# Fitting a nanobody to a basic patch on arsenate reductase

This site on a Bacillota arsenate reductase mixes lysine and arginine with serine, threonine and asparagine, spread over helices and loops. Such groups are comfortable in water, so a binder that covers them has to make up for the hydration they lose.

Target sequence: MLKVYCYKKCSTCKKAIKWLDNHSIDYKYYEITEERPQEDLFKLWLQDTEKKATYFFNTSGNLYRTMNLKDKLKELSIEEKAKLLADNGMLIKRPLVIKDDGSVLCGFKEEKYKEFL

Starting nanobody (VHH): QVQLQESGGGSVQAGGSLRLSCVASGSISSLEYMDWYRQAPGKQRELVAGIDKDGSLLYGDFVKGRFTISRDNAKNTVYLQMDSLKPEDTAVYYCAALEILSEDEPTDYWGHGTQVTVSS

Predicted structure:
């Protein structure tokens, strides 16, 4: 069963949820301001050399901008990045989907979501 | 590519006002926001004000209503009106933008900066 982390006011999240419902995909919904993946999961995902750290961050979001992560992110360790994401739901790129195999998908791309069919 | 050019910096007495301008040129249709940051000597760069593609505004906490960001879409220009200036506002002010073109990979653009000096 997919685990889907979303923010209730996010339009991209609404599109993703509508797509999952329309295709009868089973998932469990989590409100990202209330519940988040554990820090150790973010650390594991951040170690993946195929993805830049910004893949996991809501780089257009207000919190990212007010914290000036444009400058600071490259100076942070993997551990520090994981802590920021686990502690601050509004920093996380959403939707965040955890698949049954423990792998992660951030953002909504229909071609990627077709893998759930 | 996006190019950002700041102007309008200078020296003023405390309590004075300045208006900064940032003109964006190049392939600007994909910009998510245009922001002002500042960097005082020996300090890290910090957000001053921002305006996103939808017109939503964002201000740094220290602004406290003294600065106003605005945009002229016809000129691809954002403005920072700075009123009630204090000596602690002395810094280089940078225009910044974010572009997201493909696969959610962000590209950051920075201007060269414009100096603002506020004397007591």
């Amino acid at each position: 069963m997919l685990k889907v982390y979303c923010y209730k006011k996010c339009s991209t999240c609404k599109k993703a949820i509508k797509w999952l419902d329309n295709h009868s995909i089973d998932y469990k919904y989590y409100e990202i301001t209330e519940e988040r993946p554990q820090e150790d999961l973010f650390k594991l995902w951040l170690q993946d050399t195929e993805k830049k750290a910004t893949y996991f961050f809501n780089t257009s979001g207000n919190l990212y901008r007010t914290m000036n992560l444009k400058d600071k992110l490259k100076e942070l360790s993997i551990e520090e990045k994981a802590k920021l994401l686990a502690d601050n739901g509004m920093l996380i790129k959403r939707p965040l989907v955890i698949k049954d195999d423990g792998s992660v998908l951030c953002g909504f791309k229909e071609e990627k979501y077709k893998e759930f069919l | 590519q996006v190019q950002l050019q700041e102007s309008g910096g200078g020296s003023v007495q405390a309590g004075g006002s300045l208006r900064l301008s940032c003109v964006a040129s190049g392939s600007i249709s994909s910009l998510e926001y245009m922001d002002w940051y500042r960097q005082a000597p020996g300090k890290q760069r910090e957000l001053v004000a921002g305006i996103d593609k939808d017109g939503s505004l964002l201000y740094g906490d220290f602004v406290k209503g003294r600065f106003t960001i605005s945009r002229d879409n016809a000129k691809n220009t954002v403005y920072l009106q700075m009123d009630s200036l204090k000596p602690e506002d002395t810094a280089v002010y940078y225009c910044a933008a974010l572009e997201i073109l493909s696969e959610d990979e962000p590209t950051d653009y920075w201007g060269h900066g414009t100096q603002v000096t506020v004397s007591s």

Numbering is sequential along each chain and follows no antibody scheme. Structures and outcomes alike are computed rather than measured, with each effect coming from a comparison of predicted interfaces. Each candidate is built on the running best and judged against it, and every replacement is in the nanobody.

## The surface around target Ser60 and Arg65

The first candidate is Tyr33→Lys/Leu58→Tyr. Tyr33, in CDR1, lies against target Ser60, Arg65 and Lys70 and hydrogen-bonds to that lysine, while Leu58, in CDR2, covers Asn62, Arg65 and Thr66. The result is a large predicted loss, with no reliable placement of the binder. A lysine among positive charges could be responsible, as could extra bulk at 58.

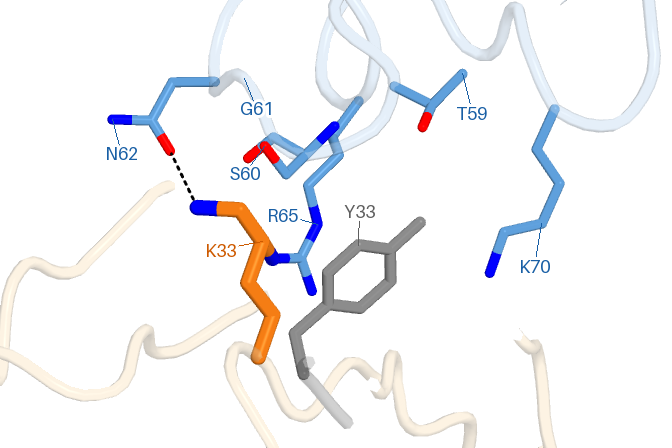
Tyr33→Lys near target Ser60, Arg65 and Lys70, with the old side chain gray, the new one orange and target residues blue. Throughout, dashed lines are the polar contacts of just the one model drawn; the discussion ignores those that don't recur across predictions.

Tyr33→Ile/Leu98→Ile changes the same tyrosine along with a CDR3 leucine that rests on target Thr59 and Ser60. It scores below the start. Ile33 keeps Ser60 and Arg65 but loses Lys70, and Ile98 loses Thr59. Short, branched hydrocarbon side chains may lack the reach and polarity needed here.

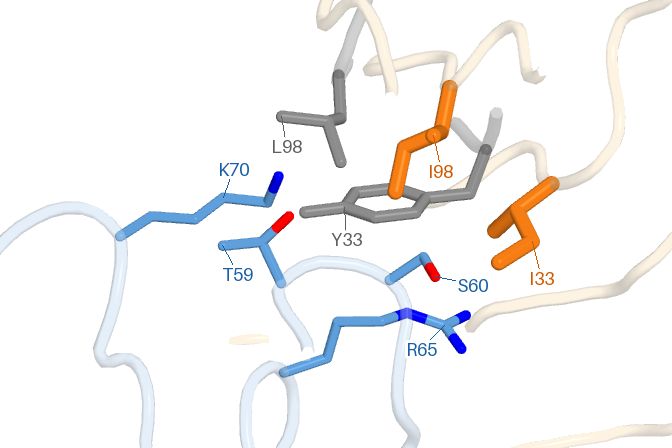
Tyr33→Ile/Leu98→Ile with target Thr59, Ser60, Arg65 and Lys70.

In Asp52→Asn/Leu98→Gln, that leucine changes together with a CDR2 aspartate that only grazes target Arg65. The calculation favors the pair, which becomes the running best. Asn52 hydrogen-bonds to target Asn62 and Arg65, and Gln98 to Thr59. Amides both donate and accept hydrogen bonds, which plausibly suits this polar surface, though neither replacement is tested alone.

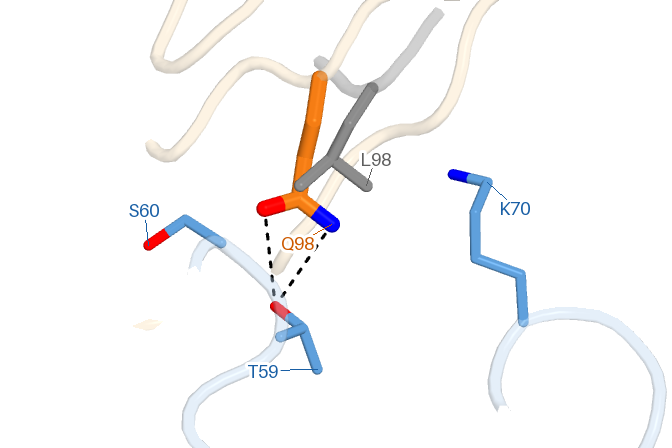
Leu98→Gln beside target Thr59, Ser60 and Lys70.

## The CDR1 and CDR3 edges

Next comes Glu32→Gln/Glu105→Tyr. Glu32, in CDR1, touches target Ser60, and Glu105, in CDR3, has no lasting partner. This brings a predicted gain, and both are carried forward. Gln32 only brushes Ser60, whereas Tyr105 lies against target Lys52 and Tyr55 and hydrogen-bonds to the Lys52 backbone. The binder's Asp104 also reaches Tyr55, and its Gln44 bonds to Glu75. The newly covered surface at 105 is the likelier explanation.

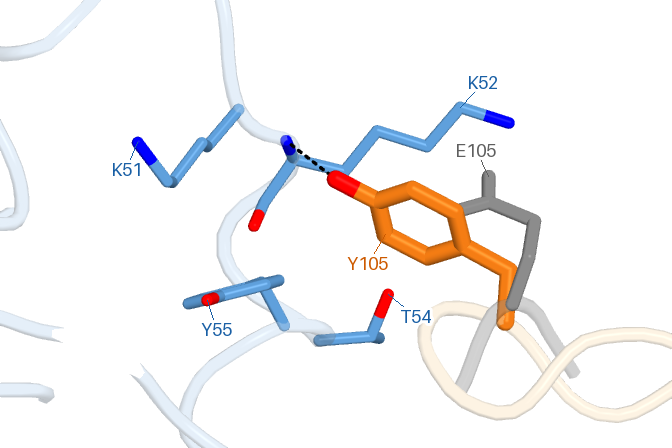
Glu105→Tyr with target Lys51, Lys52, Thr54 and Tyr55.

Ser30→Ile/Asn52→Asp alters a CDR1 serine with no stable target contact and the asparagine bonded to target Asn62 and Arg65. It is computed to be unfavorable. Ile30 finds no partner, Asp52 gives up those hydrogen bonds, and the salt bridge from binder Asp108 to target Lys70 disappears. This suggests that a nearby arginine is not enough to make an acid the better choice.

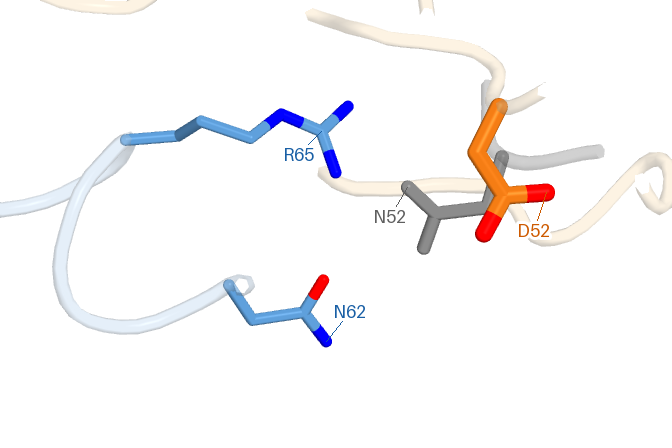
Asn52→Asp beside target Asn62 and Arg65.

Ser102→Asp replaces a CDR3 serine that makes no consistent contact with the target. The candidate scores above the running best and takes its place. Asp102 forms a salt bridge with target Lys109, and that charge pairing probably accounts for the gain.

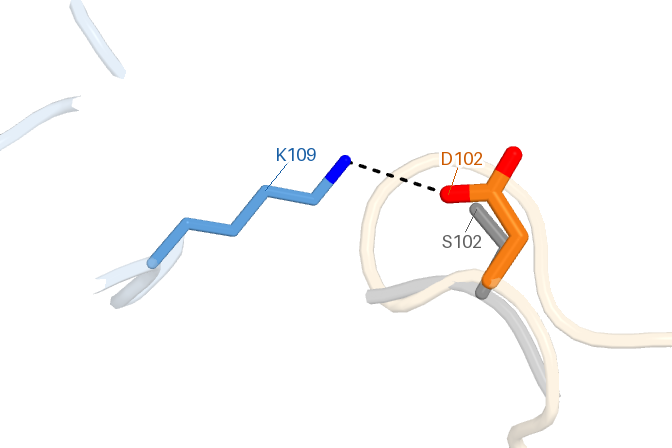
Ser102→Asp and target Lys109.

Tyr105→Ala removes the ring that lies against target Lys52 and Tyr55. A predicted loss follows. Ala105 makes no lasting contact, binder Asp104 loses its hold on target Tyr55 and Lys93, and binder Gln98 loses a hydrogen bond to Ser60. This lone replacement shows that the tyrosine matters in the model, perhaps also by positioning the rest of CDR3.

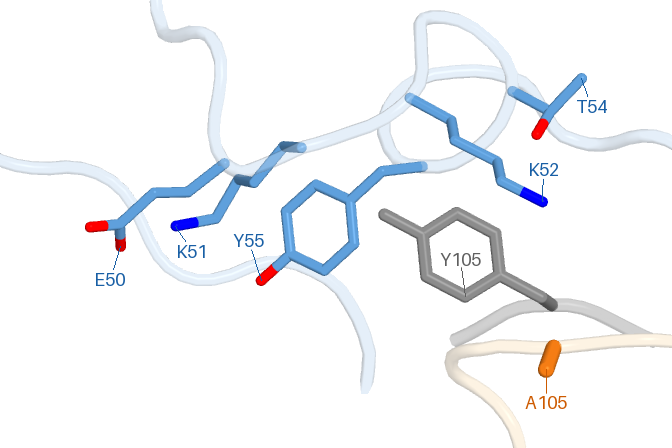
Tyr105→Ala with target Lys52, Thr54 and Tyr55.

## CDR2 against the target helix

Gly50→Phe puts a ring where a CDR2 glycine just skims target Arg65. The calculation strongly disfavors it. Phe50 does touch target Asn62, Arg65 and Thr66, but framework Leu47 loses Arg65 and its backbone bond to Asn68, and framework Tyr37 loses Lys70. The ring probably disturbs the fit of its neighbors, so added contact need not mean a better interface.

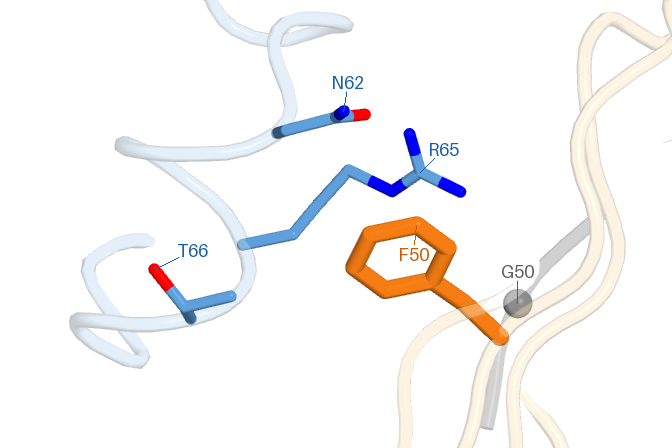
Gly50→Phe against target Asn62, Arg65 and Thr66.

## CDR3 between target Lys52 and Lys109

Tyr105→Glu/Pro106→Val exchanges the tyrosine at target Lys52 and Tyr55 and a proline in marginal contact with Thr59. It scores below the running best. Glu105 only grazes target Lys109, Val106 stays marginal, and the backbone hydrogen bonds from binder Glu103 and Asp104 to target Lys93 go. Losing the ring, the proline's rigidity or both may loosen the loop.

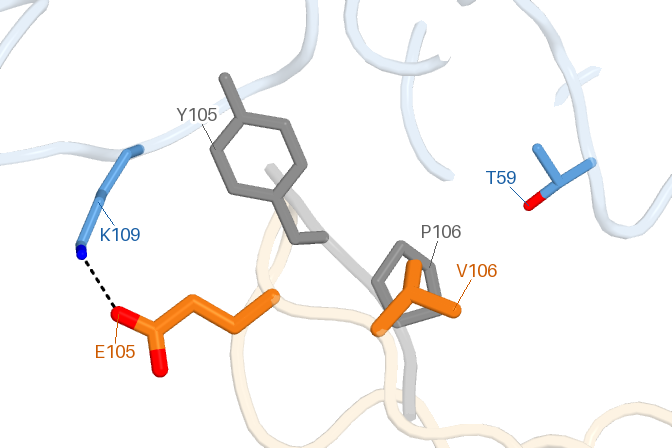
Tyr105→Glu/Pro106→Val with target Thr59 and Lys109, the old binder laid onto the new pose.

Asp104→Tyr/Tyr105→Asn shifts the aromatic ring back one position. Asp104 touches target Tyr55, bonds to Lys93 through its backbone and forms a salt bridge with Lys109; Tyr105 covers Lys52 and Tyr55. The shift is computed to be unfavorable. Tyr104 meets Tyr55 and Lys109 and bonds to the target's Cys106 backbone, while Asn105 is left without a partner. The new contacts apparently do not repay those surrendered.

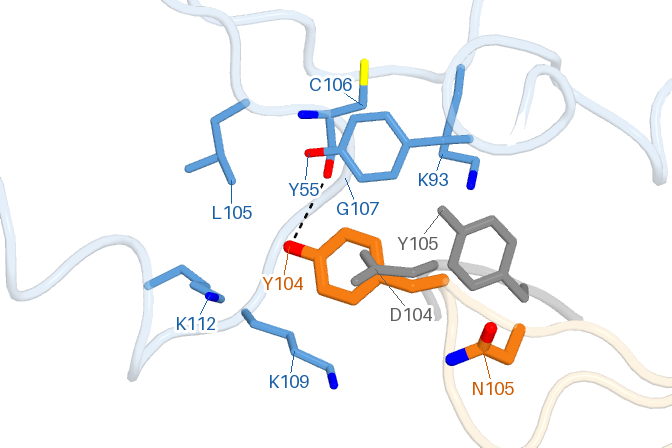
Asp104→Tyr/Tyr105→Asn with target Tyr55, Lys93, Cys106 and Lys109.

## The base of CDR2

Gly50→Gln/Ile51→Pro replaces adjacent residues that each touch target Arg65 only lightly. The predicted loss is large, and the model cannot settle on a bound arrangement. Glutamine may crowd position 50, as phenylalanine seems to, or proline may distort the strand by removing a backbone hydrogen-bond donor.

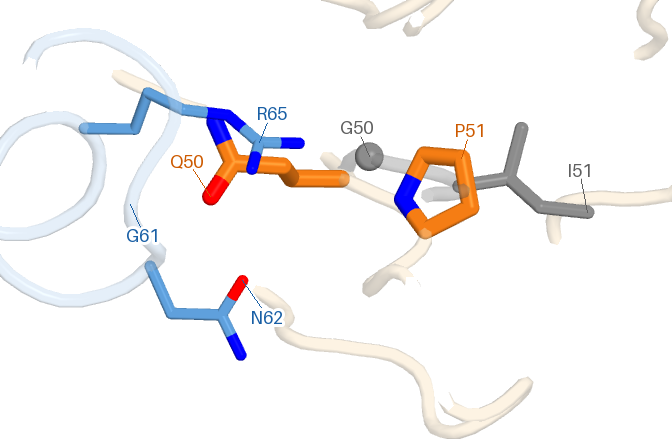
Gly50→Gln/Ile51→Pro near target Asn62 and Arg65, the variant laid onto the earlier design's pose.

## The CDR3 tip

Asp102→Val/Asp104→Phe swaps out the aspartates that pair with target Lys109, the second of which also contacts Tyr55 and Lys93. This candidate scores far below the running best. Val102 has no lasting contact, and Phe104 spreads over target Lys93, Gly107, Phe108 and Lys109. Hydrophobic cover is probably a poor substitute for countercharge at these lysines.

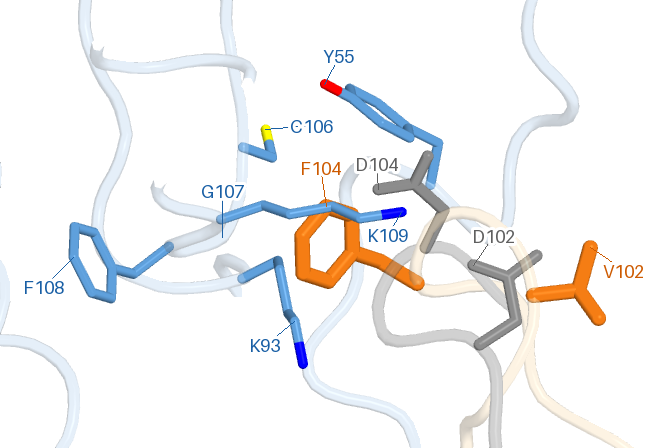
Asp102→Val/Asp104→Phe with target Tyr55, Lys93, Phe108 and Lys109.

Tyr105→Pro again replaces the side chain that engages target Lys52 and Tyr55. The calculation disfavors it. Pro105 makes no stable contact, binder Asp102 loses its salt bridge to Lys109, and binder Glu103 loses its backbone bond to Lys93. As with alanine, the damage extends along the loop, consistent with the tyrosine acting as an anchor.

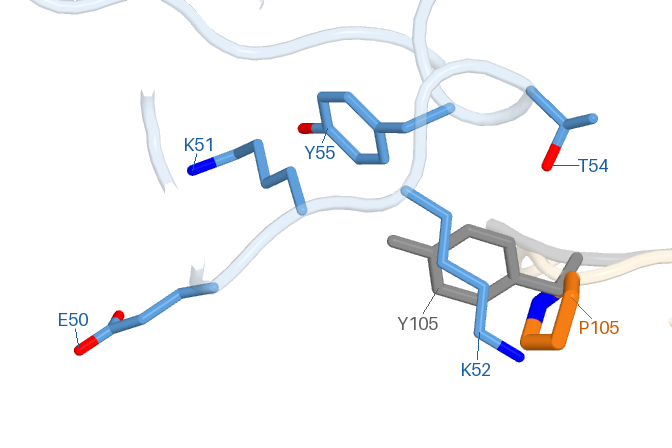
Tyr105→Pro with target Lys52, Thr54 and Tyr55.

## The partners of target Arg65 and Lys70

In Asp35→Phe/Ile51→Arg, the CDR1 aspartate is salt-bridged to target Arg65, which the isoleucine merely brushes. The outcome is a large predicted loss, without a dependable model of the complex. Removing the arginine's countercharge and adding a positive charge nearby could explain it. So could disruption of the nanobody itself, since position 51 usually points into the core.

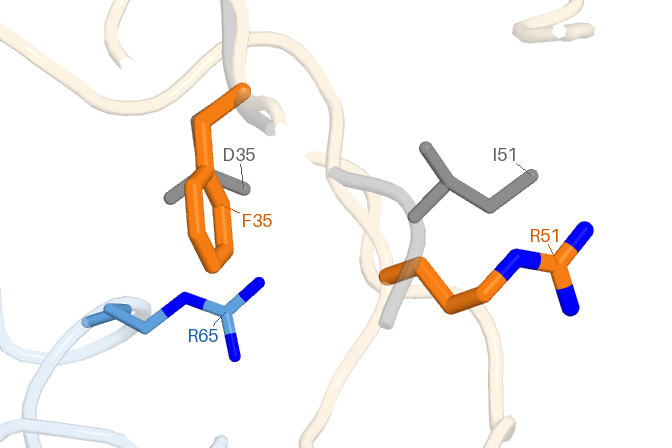
Asp35→Phe/Ile51→Arg beside target Arg65, the variant laid onto the earlier design's pose.

Tyr33→Asn/Tyr105→Phe changes the tyrosine at target Ser60, Arg65 and Lys70 and the one at Lys52 and Tyr55. It scores below the running best. Asn33 retains only Arg65, and Phe105 makes no consistent contact despite keeping the ring. That hints that the hydroxyl helps seat Tyr105, although the change at 33 could also cause the loss.

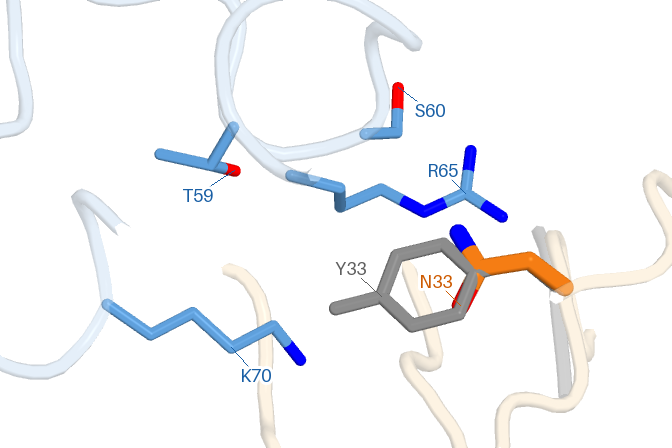
Tyr33→Asn with target Ser60, Arg65 and Lys70.

Asp108→Trp replaces the CDR3 acid that forms a salt bridge with target Lys70. It is computed to be strongly unfavorable. Trp108 lies against target Thr59 and Lys70, but the salt bridge is gone, and so are the Lys70 contacts of binder Tyr33 and Tyr37. The indole probably both leaves the charge unpaired and displaces the lysine's other partners.

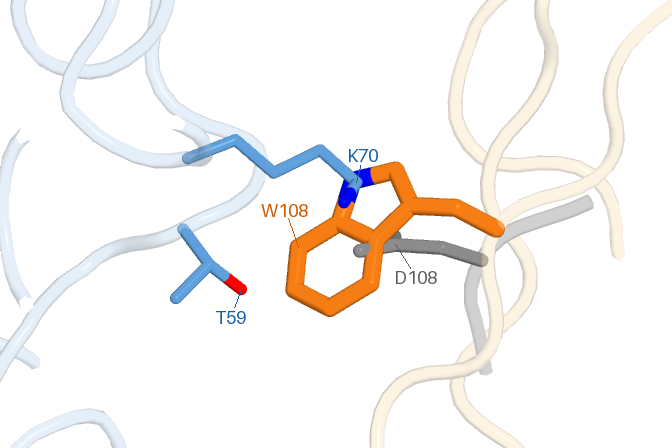
Asp108→Trp with target Thr59 and Lys70.

## The flanks at target Asn62 and Lys52

Leu58→Gly/Tyr105→Arg removes the leucine resting on target Asn62 and the tyrosine at Lys52 and Tyr55. The calculation heavily disfavors the pair and gives no trustworthy binding position. Glycine offers no side chain to cover the helix and arginine may be repelled by the nearby lysines, but their shares cannot be separated.

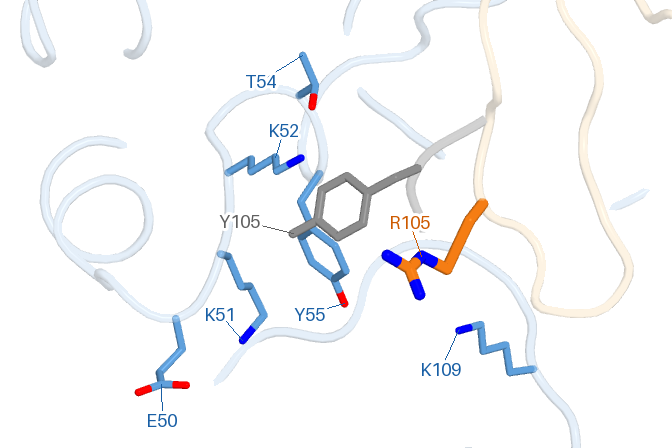
Tyr105→Arg with target Lys51, Lys52, Tyr55 and Lys109, the variant laid onto the earlier design's pose.

## What this target wants from a binder

The best design overall carries Glu32→Gln/Asp52→Asn/Leu98→Gln/Ser102→Asp/Glu105→Tyr. It scores far above the start, and its interface is predicted with confidence.

Final sequence: QVQLQESGGGSVQAGGSLRLSCVASGSISSLQYMDWYRQAPGKQRELVAGINKDGSLLYGDFVKGRFTISRDNAKNTVYLQMDSLKPEDTAVYYCAAQEILDEDYPTDYWGHGTQVTVSS

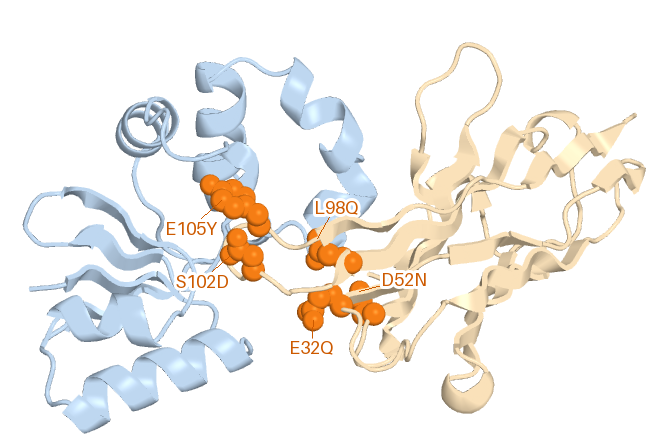
The whole final complex, target pale blue and binder pale orange, with side chains that differ from the start as orange spheres.

The predictions favor acids placed where they can reach a basic partner: binder Asp35 at target Arg65, Asp108 at Lys70, and Asp102 and Asp104 at Lys109. Single replacements support Asp102 and Asp108, while the evidence for the others comes from pairs.

They also favor Tyr105 against target Lys52 and Tyr55 and, less cleanly, Tyr33 across Ser60, Arg65 and Lys70. Amides appear to suit binder positions 52 and 98, facing target Asn62 and Arg65 on one side and Thr59 and Ser60 on the other. Binder Leu58 covers Asn62, and framework residues Tyr37, Gln44, Arg45, Leu47 and Trp110 complete the modelled interface, though none of these framework positions is varied.

The calculations argue against bulk at Gly50, against trading salt bridges for hydrophobic contact, and against giving up Tyr105. Positive charges near the target's lysines and arginine, and changes to binder Ile51, also look risky, although these appear only in paired replacements.